# Mutational analysis of an antibody Fv against a DUF3775 domain-containing protein

The target, from a DUF3775 domain-containing protein of Robiginitomaculum sp., had the sequence: MVNMEISPDLVNAIIEHAHAFDVKEAETDPDSGSNPTDDGDLDVLQDTPGDLTGADLRAVIEALNVDQAAELVALMWIGRGEYDGQEWAHAVKRARERATGPTSRYLMGVPMLGDYLQDGLQAVLDAGVRDDA

The starting Fv was: VH: EVQLQESGPSLVKPSQTLSLTCSVTGDSVTNASWSWIRKFPGNKLEYMGYIDLDGFTDYHPSLKSRISITRDTSKNQYYLQLNSVTTEDTATYYCARRKLDYWGQGTSVTVSS VL: DIVLTQSPATLSVTPGDSVSLSCRASQSISNLLHWYQQKSHESPRLLIKYANQLHSGIPSRFSGSGSGTDFTLSINSVETEDFGMYFCQQSSTDIYTFGGGTKLEIK

Predicted complex (target, then binder):
Amino acid sequence: MVNMEISPDLVNAIIEHAHAFDVKEAETDPDSGSNPTDDGDLDVLQDTPGDLTGADLRAVIEALNVDQAAELVALMWIGRGEYDGQEWAHAVKRARERATGPTSRYLMGVPMLGDYLQDGLQAVLDAGVRDDA
Amino acid sequence: EVQLQESGPSLVKPSQTLSLTCSVTGDSVTNASWSWIRKFPGNKLEYMGYIDLDGFTDYHPSLKSRISITRDTSKNQYYLQLNSVTTEDTATYYCARRKLDYWGQGTSVTVSS
Amino acid sequence: DIVLTQSPATLSVTPGDSVSLSCRASQSISNLLHWYQQKSHESPRLLIKYANQLHSGIPSRFSGSGSGTDFTLSINSVETEDFGMYFCQQSSTDIYTFGGGTKLEIK
Repeated sequence: MVNMEISPDLVNAIIEHAHAFDVKEAETDPDSGSNPTDDGDLDVLQDTPGDLTGADLRAVIEALNVDQAAELVALMWIGRGEYDGQEWAHAVKRARERATGPTSRYLMGVPMLGDYLQDGLQAVLDAGVRDDA
Repeated sequence: EVQLQESGPSLVKPSQTLSLTCSVTGDSVTNASWSWIRKFPGNKLEYMGYIDLDGFTDYHPSLKSRISITRDTSKNQYYLQLNSVTTEDTATYYCARRKLDYWGQGTSVTVSS
Repeated sequence: DIVLTQSPATLSVTPGDSVSLSCRASQSISNLLHWYQQKSHESPRLLIKYANQLHSGIPSRFSGSGSGTDFTLSINSVETEDFGMYFCQQSSTDIYTFGGGTKLEIK
């Protein structure tokens, strides 16, 4: 069993937002401004459709508390191979130690963020299953 | 399969800068974190530092003032630079993937006048 | 700094013997302890990761145990190719440290 402060449902929601944002960051693709960016906050952001995906992702990340934010960074690091899923507690501790600026700014600068978060979550869950033996 | 190969001078004079290259094949240098390790005479291993996927570096505290690890993504290489060397820097230098599951063959460096 | 102390410094055995090599950490490192073999003129070779997980391609006569501060590498029925140096390494900190090594030599 993996001991995480951030809920799996919240992580999955962030993954969805991150995948949408990753498509927008490819920007040379005309389809990157698809329907998911037309949410109810459009009146505040009356620019290109891509602006709404960035604002949504930023808002979700910025709503996290300090522990959840560190866990999200640790998931990304595990997903891109910096740490193994078995190193969860260490990766989280290191993410807290290296935090020097907004987590949203850091993570939104990571290419393929959604894929890394998805792979990281899976690796942590897989490590929890092995540890139960 | 990932392969690493060190290259550089085998002899460096005291006070000069030691510069080593690690050539990586089988993966991109941007897809992993990469380390430098050295082995002193007498079989003592020292982890010198690493460069991560963001280009962030972290170094052994005793080396921070004179070490630099960099990479060149177009050449698929990463580098060690160690300034102001002394005879105490004589060692075999290894490059390795950060998880230490893949190592280069090692290159012997002697610091001598 | 986390110091890893390996013992014994040298272990002389006959092929076929079973042996245990010790690594002690100066503070708890959970299961973040890894074992390497290094033969003369070769690079280190990863044997065991996370205290007890056999690395791919490593013979099953190698095994690891322990957690916290006390760790053991065991070799069941030593073979002639097993002679060489053995190192432990911790990954509890981002600047790793290595033990001083145990030399496994033929009696």

The site comprised helical residues W77, R80, H90, R94, R98 and Y106, and loop residues G81, E82, Y83, D84, Q86 and E87. It thus set three arginines beside an acidic stretch. Target residues carry no prefix, whereas H: and L: mark the antibody's heavy and light chains, each numbered sequentially.

All structures and effects on binding were computed with a model, and none was measured. Each mutant was made from, and compared with, the working design, meaning the best obtained up to that point.

## H:L53F + L:Y50D + L:D94E

H:L53F + L:Y50D + L:D94E left predicted affinity about the same and was not retained. In CDR-L3, glutamate preserved the hydrogen bonds of L:D94 to Y83 and H90 and its salt bridge with R94. In CDR-H2, phenylalanine lay against R80 and E82, as leucine had. In CDR-L2, L:Y50D gave up contacts with D84, Q86 and E87 and put a negative charge near D84. The contacts did not explain why this carried no net cost.

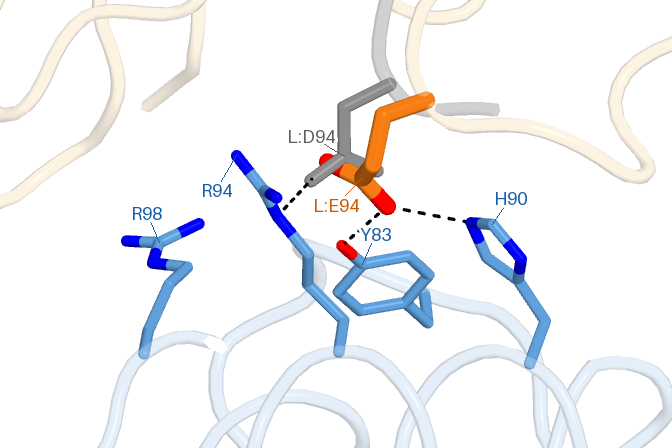
L:D94E with Y83, H90, R94 and R98, showing the old side chain in gray, the new in orange and target residues in blue. Here and below, any dashes link polar atoms that lie close in one sampled model; some don't hold up in repeat predictions, and the text doesn't count them.

## L:S91T + L:T93N

L:S91T + L:T93N was more likely to bind, by the model, and became the working design. Neither CDR-L3 position changed partners: L:T91 still hydrogen-bonded to E87, and L:N93 only grazed H90. Elsewhere, L:Y50 gained a hydrogen bond to D84 and L:D94 settled against H90. The benefit may have been indirect, and could not be assigned to either mutation.

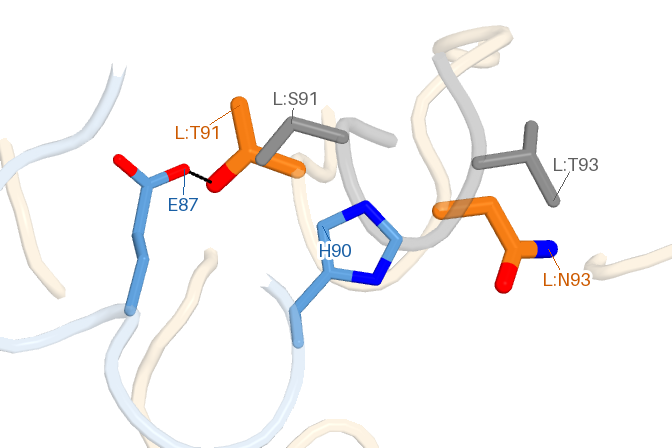
L:S91T + L:T93N beside target residues E87 and H90.

## L:D94G

Predicted affinity was lower with L:D94G, which was discarded. The aspartate had engaged Y83, H90 and R94 together, whereas glycine, lacking a side chain, scarcely reached H90. New heavy-chain contacts, including a hydrogen bond from H:Y50 to Y83, apparently did not make up for the missing carboxylate.

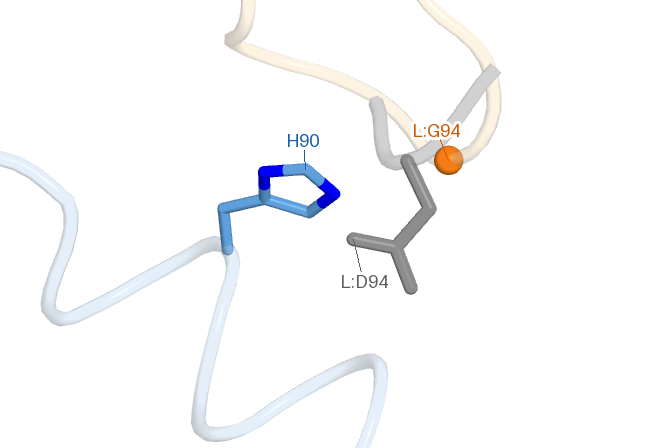
L:D94G near target H90, with the old binder laid onto the new pose.

## H:S33A

H:S33A was about equal to the working design by the score and was not kept. This CDR-H1 serine had hydrogen-bonded to E82, while alanine made no lasting target contact. The hydroxyl therefore seemed to contribute little overall.

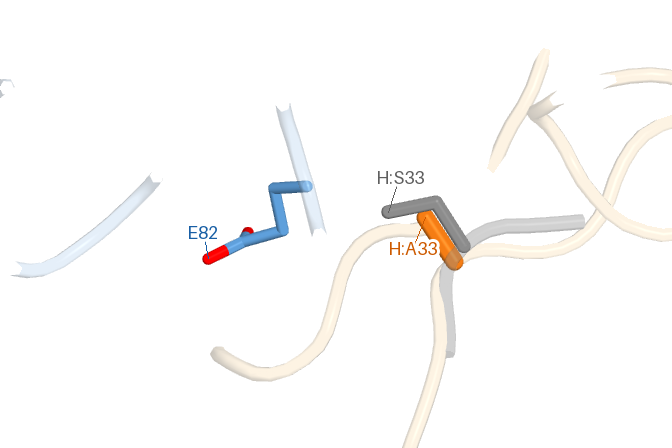
H:S33A beside target E82.

## H:Y50R

H:Y50R was expected to reduce affinity and was set aside. The CDR-H2 tyrosine had only brushed R94, and arginine placed a second positive charge beside that residue. H:D52 and H:D58 gained salt bridges, but L:D94 lost its hydrogen bond to Y83. Repulsion near R94 was a plausible cause of the decline.

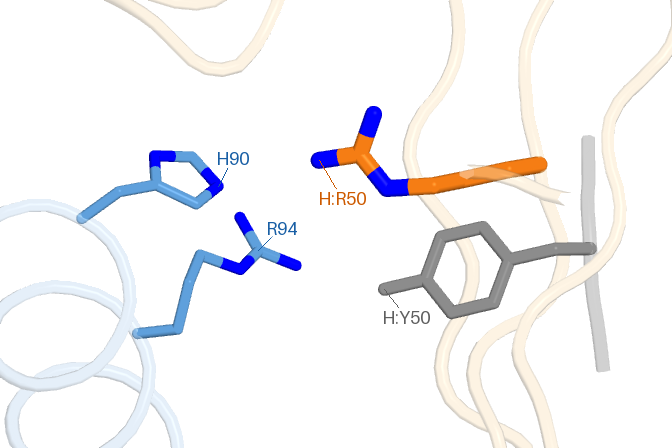
H:Y50R with target residues H90 and R94.

## H:L53Q

With H:L53Q, predicted affinity was higher, and the mutation was carried forward. Leucine had simply rested against R80. Glutamine kept that packing and added hydrogen bonds to the R80 backbone and to E82. Its amide probably suited this polar spot by reaching partners to which neither a leucine nor a phenylalanine side chain could bond.

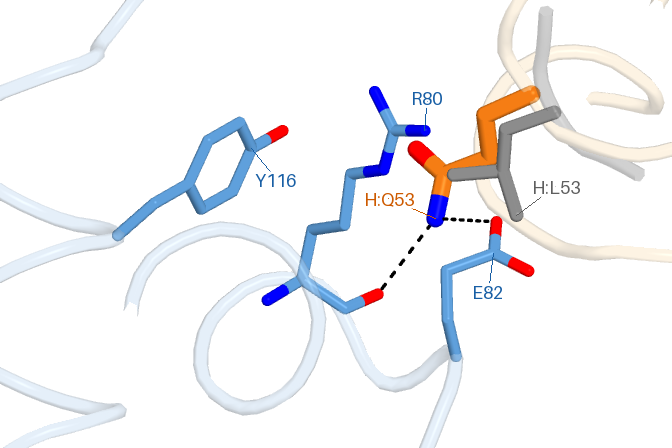
H:L53Q among target residues R80, E82 and Y116.

## L:N31W + L:D94I

The mutant L:N31W + L:D94I was far less likely to bind, by the model, and was dropped. In CDR-L1, tryptophan turned a marginal contact with Q86 into packing against Q86 and R130. Isoleucine lay against H90 and R94 and made a backbone hydrogen bond to H90, but lacked the aspartate's salt bridge and side-chain hydrogen bonds. That loss echoed L:D94G, although the tryptophan could have contributed.

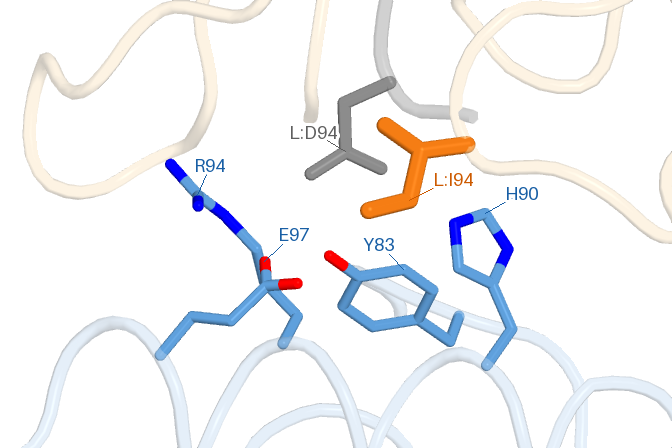
L:D94I with target residues Y83, H90, R94 and E97.

## H:S33G

H:S33G was superior by the score and entered the working design. Like alanine, glycine gave up the hydrogen bond to E82. This time, however, H:Q53 gained packing against E82, and CDR-H3 formed hydrogen bonds from H:R98 to Y83 and from H:K99 to the G81 backbone. Since alanine had brought no gain, the extra room or backbone freedom of glycine may have let neighbouring loops fit more closely.

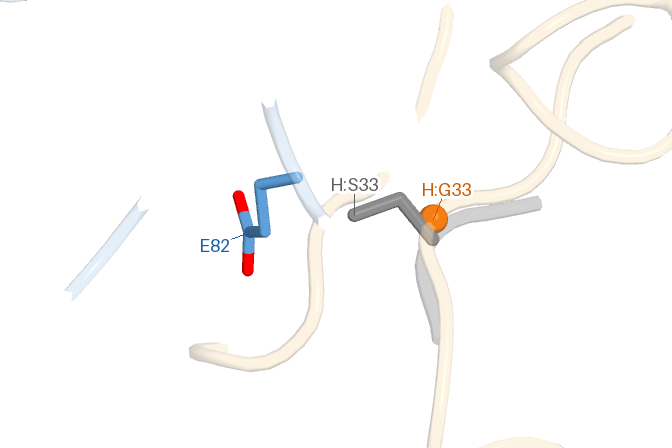
H:S33G next to target E82.

## L:D94N

L:D94N gave far lower predicted affinity and was rejected. Asparagine still lay against R94, but the salt bridge and the hydrogen bonds to Y83 and H90 disappeared. H:Q53 also lost contacts with R80 and E82. Because asparagine is nearly the size of aspartate but neutral, this single mutation pointed to the charged carboxylate as the important feature.

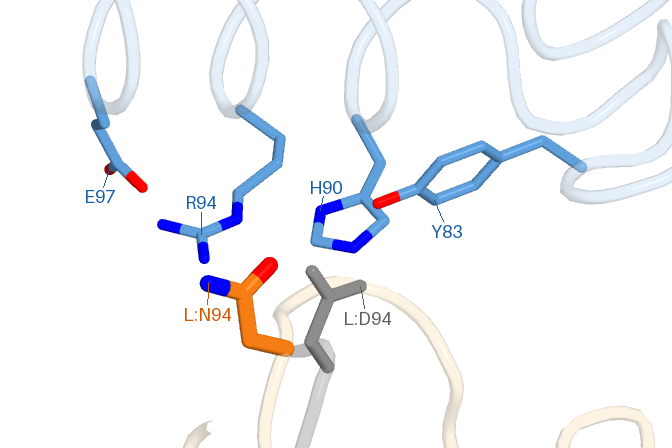
L:D94N beside target residues Y83, H90, R94 and E97.

## H:D52N + H:F56D + L:N93T

H:D52N + H:F56D + L:N93T was far inferior by the score, so the working design stood. Target R98 lost both its salt bridge with H:D52 and its packing against H:F56, and the new H:D56 hardly reached it. Its salt bridge with H:D54 also vanished, while the reverted L:T93 remained peripheral to H90. Losing the hold on R98 probably outweighed any relief of repulsion between H:D52 and E82, though no mutation was isolated.

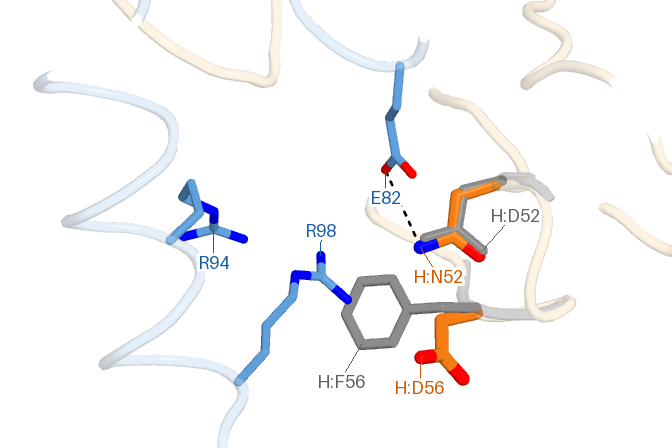
H:D52N + H:F56D with target residues E82, R94 and R98.

## H:D58E + L:N31F + L:T91S

H:D58E + L:N31F + L:T91S was expected to enhance affinity, and all three mutations were adopted. In CDR-H2, the longer H:E58 maintained the salt bridge with R94. L:F31 packed against Q86, which asparagine had scarcely met, and the restored L:S91 lacked the threonine's hydrogen bond to E87. The aromatic packing may have helped, but the three contributions could not be separated.

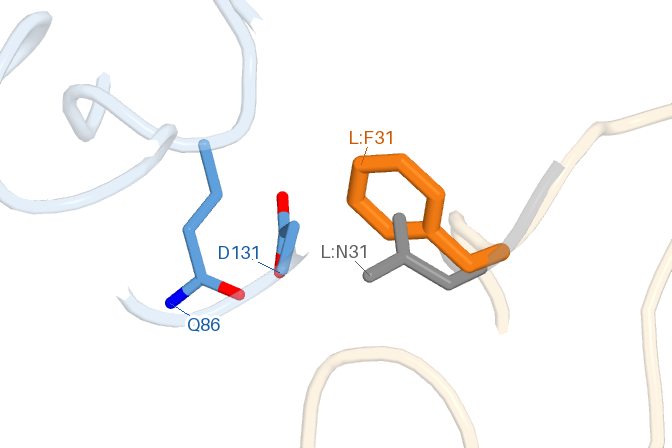
L:N31F near target residues Q86 and D131.

## H:D54Y + L:Y50T

Predicted affinity was far lower for H:D54Y + L:Y50T, and the pair was discarded. In CDR-H2, H:D54 had formed salt bridges with R80 and R98 and a hydrogen bond to Y106; tyrosine offered only packing against W77, R98 and Y106. L:T50 bonded to R130, but lost the hydrogen bonds of L:Y50 to D84 and E87. H:Q53 also came away from R80. Disruption of either polar network could have accounted for the drop.

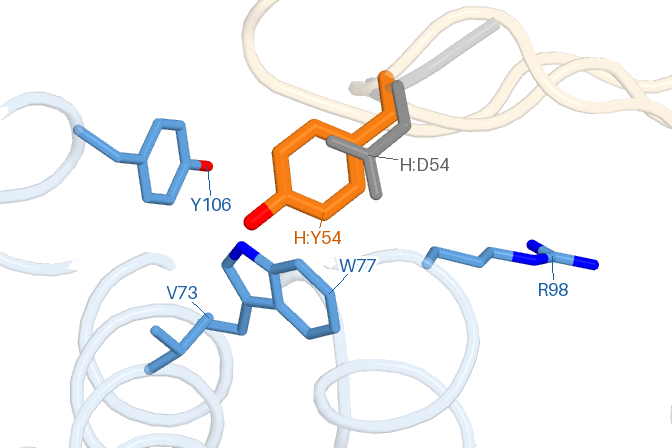
H:D54Y with target residues V73, W77, R98 and Y106, the old binder being superimposed on the new pose.

## L:F31Y

L:F31Y was about as likely to bind as the working design, by the model, and phenylalanine stayed. Tyrosine preserved the packing against Q86 and added a hydrogen bond to its backbone. That bond may only have repaid the cost of taking the hydroxyl out of water.

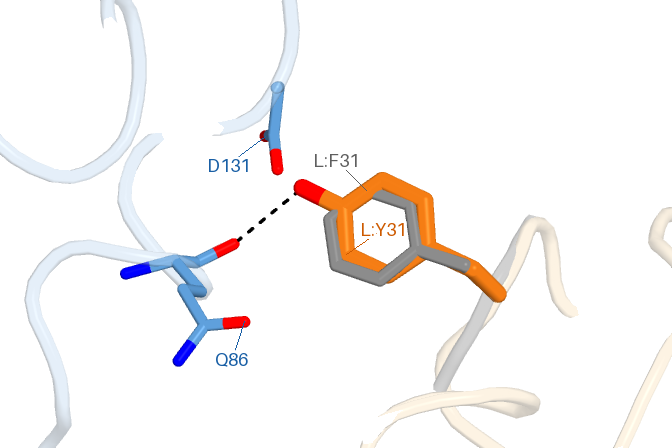
L:F31Y beside target residues Q86 and D131.

## L:D94S

L:D94S was inferior by the score and was not retained. Serine made only a glancing contact with R94 and lost the hydrogen bonds to Y83 and H90. The bonds from H:K99 and L:Y50 to D84 went as well. Despite some new contacts elsewhere, a short neutral hydroxyl seemed unable to replace the carboxylate.

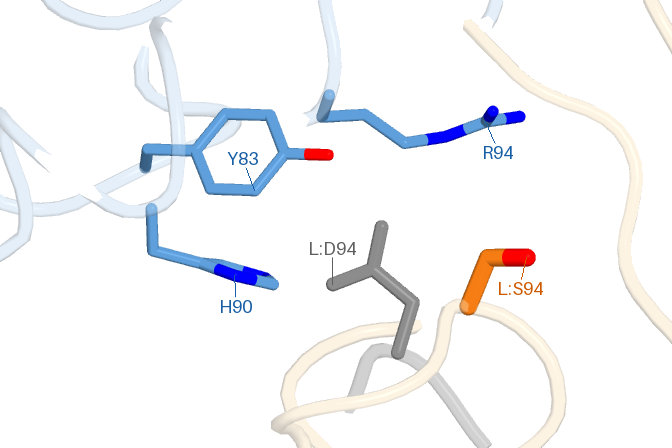
L:D94S with target residues Y83, H90 and R94.

## H:Q53L + H:D54G + H:F56D

H:Q53L + H:D54G + H:F56D was expected to reduce affinity greatly and was rejected. Leucine kept the packing against R80 and E82 but lost two of the glutamine's hydrogen bonds. Glycine removed the links from H:D54 to R80, R98 and Y106. H:D56 exchanged aromatic packing against R98 for a salt bridge, which apparently could not compensate, although the individual effects remained unresolved.

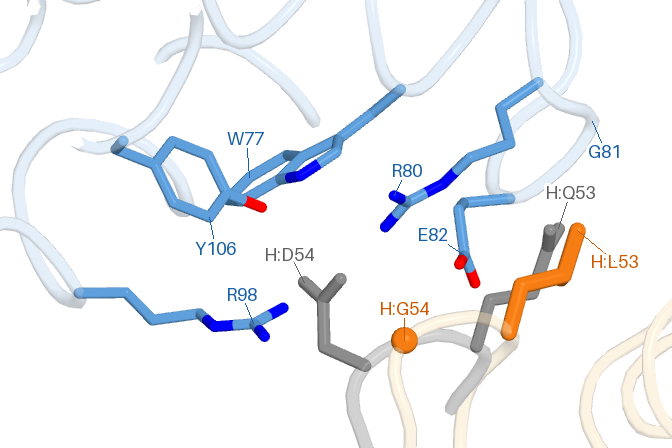
H:Q53L + H:D54G among target residues W77, R80, G81, E82, R98 and Y106.

## The final design and the preferences of the site

The best design carried H:S33G + H:L53Q + H:D58E + L:N31F + L:T93N. Its predicted affinity was far higher than that of the starting Fv, and its interface was modelled with confidence.

Its sequence was: VH: EVQLQESGPSLVKPSQTLSLTCSVTGDSVTNAGWSWIRKFPGNKLEYMGYIDQDGFTEYHPSLKSRISITRDTSKNQYYLQLNSVTTEDTATYYCARRKLDYWGQGTSVTVSS VL: DIVLTQSPATLSVTPGDSVSLSCRASQSISFLLHWYQQKSHESPRLLIKYANQLHSGIPSRFSGSGSGTDFTLSINSVETEDFGMYFCQQSSNDIYTFGGGTKLEIK

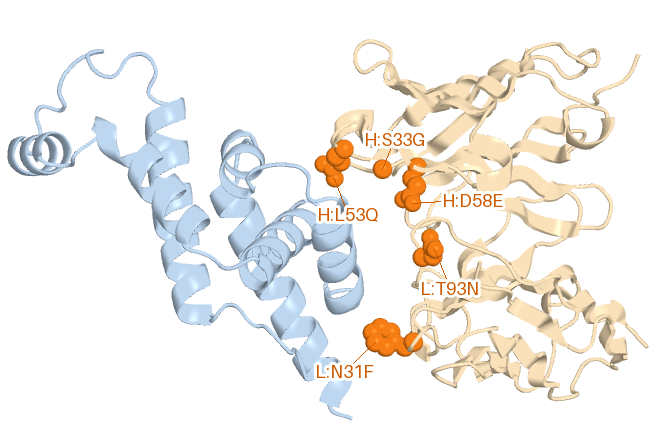
The final complex, with the target in pale blue, the binder in pale orange and side chains that differ from the start as orange spheres.

The predictions favored acidic side chains facing the target's arginines. The clearest case was L:D94, which joined Y83, H90 and R94: every mutant with a neutral residue there fared worse, while glutamate kept the main contacts in one combination. In CDR-H2, the favored arrangement placed H:D52, H:D54 and the ring of H:F56 around R98, with H:D54 also reaching R80 and an acid at H:58 meeting R94, although this evidence came from combined mutations.

Single mutations supported glutamine at H:53, bonding to R80 and E82, and glycine at H:33. The acidic loop was met by the basic H:R98 and H:K99, which were never varied, and by L:Y50, whose importance was not isolated. Phenylalanine and tyrosine at L:31 served about equally against Q86. The predictions disfavored a positive charge at H:50 beside R94, removal of the carboxylate at L:94, and combinations that stripped the acid from H:52 or H:54, even when new packing took its place.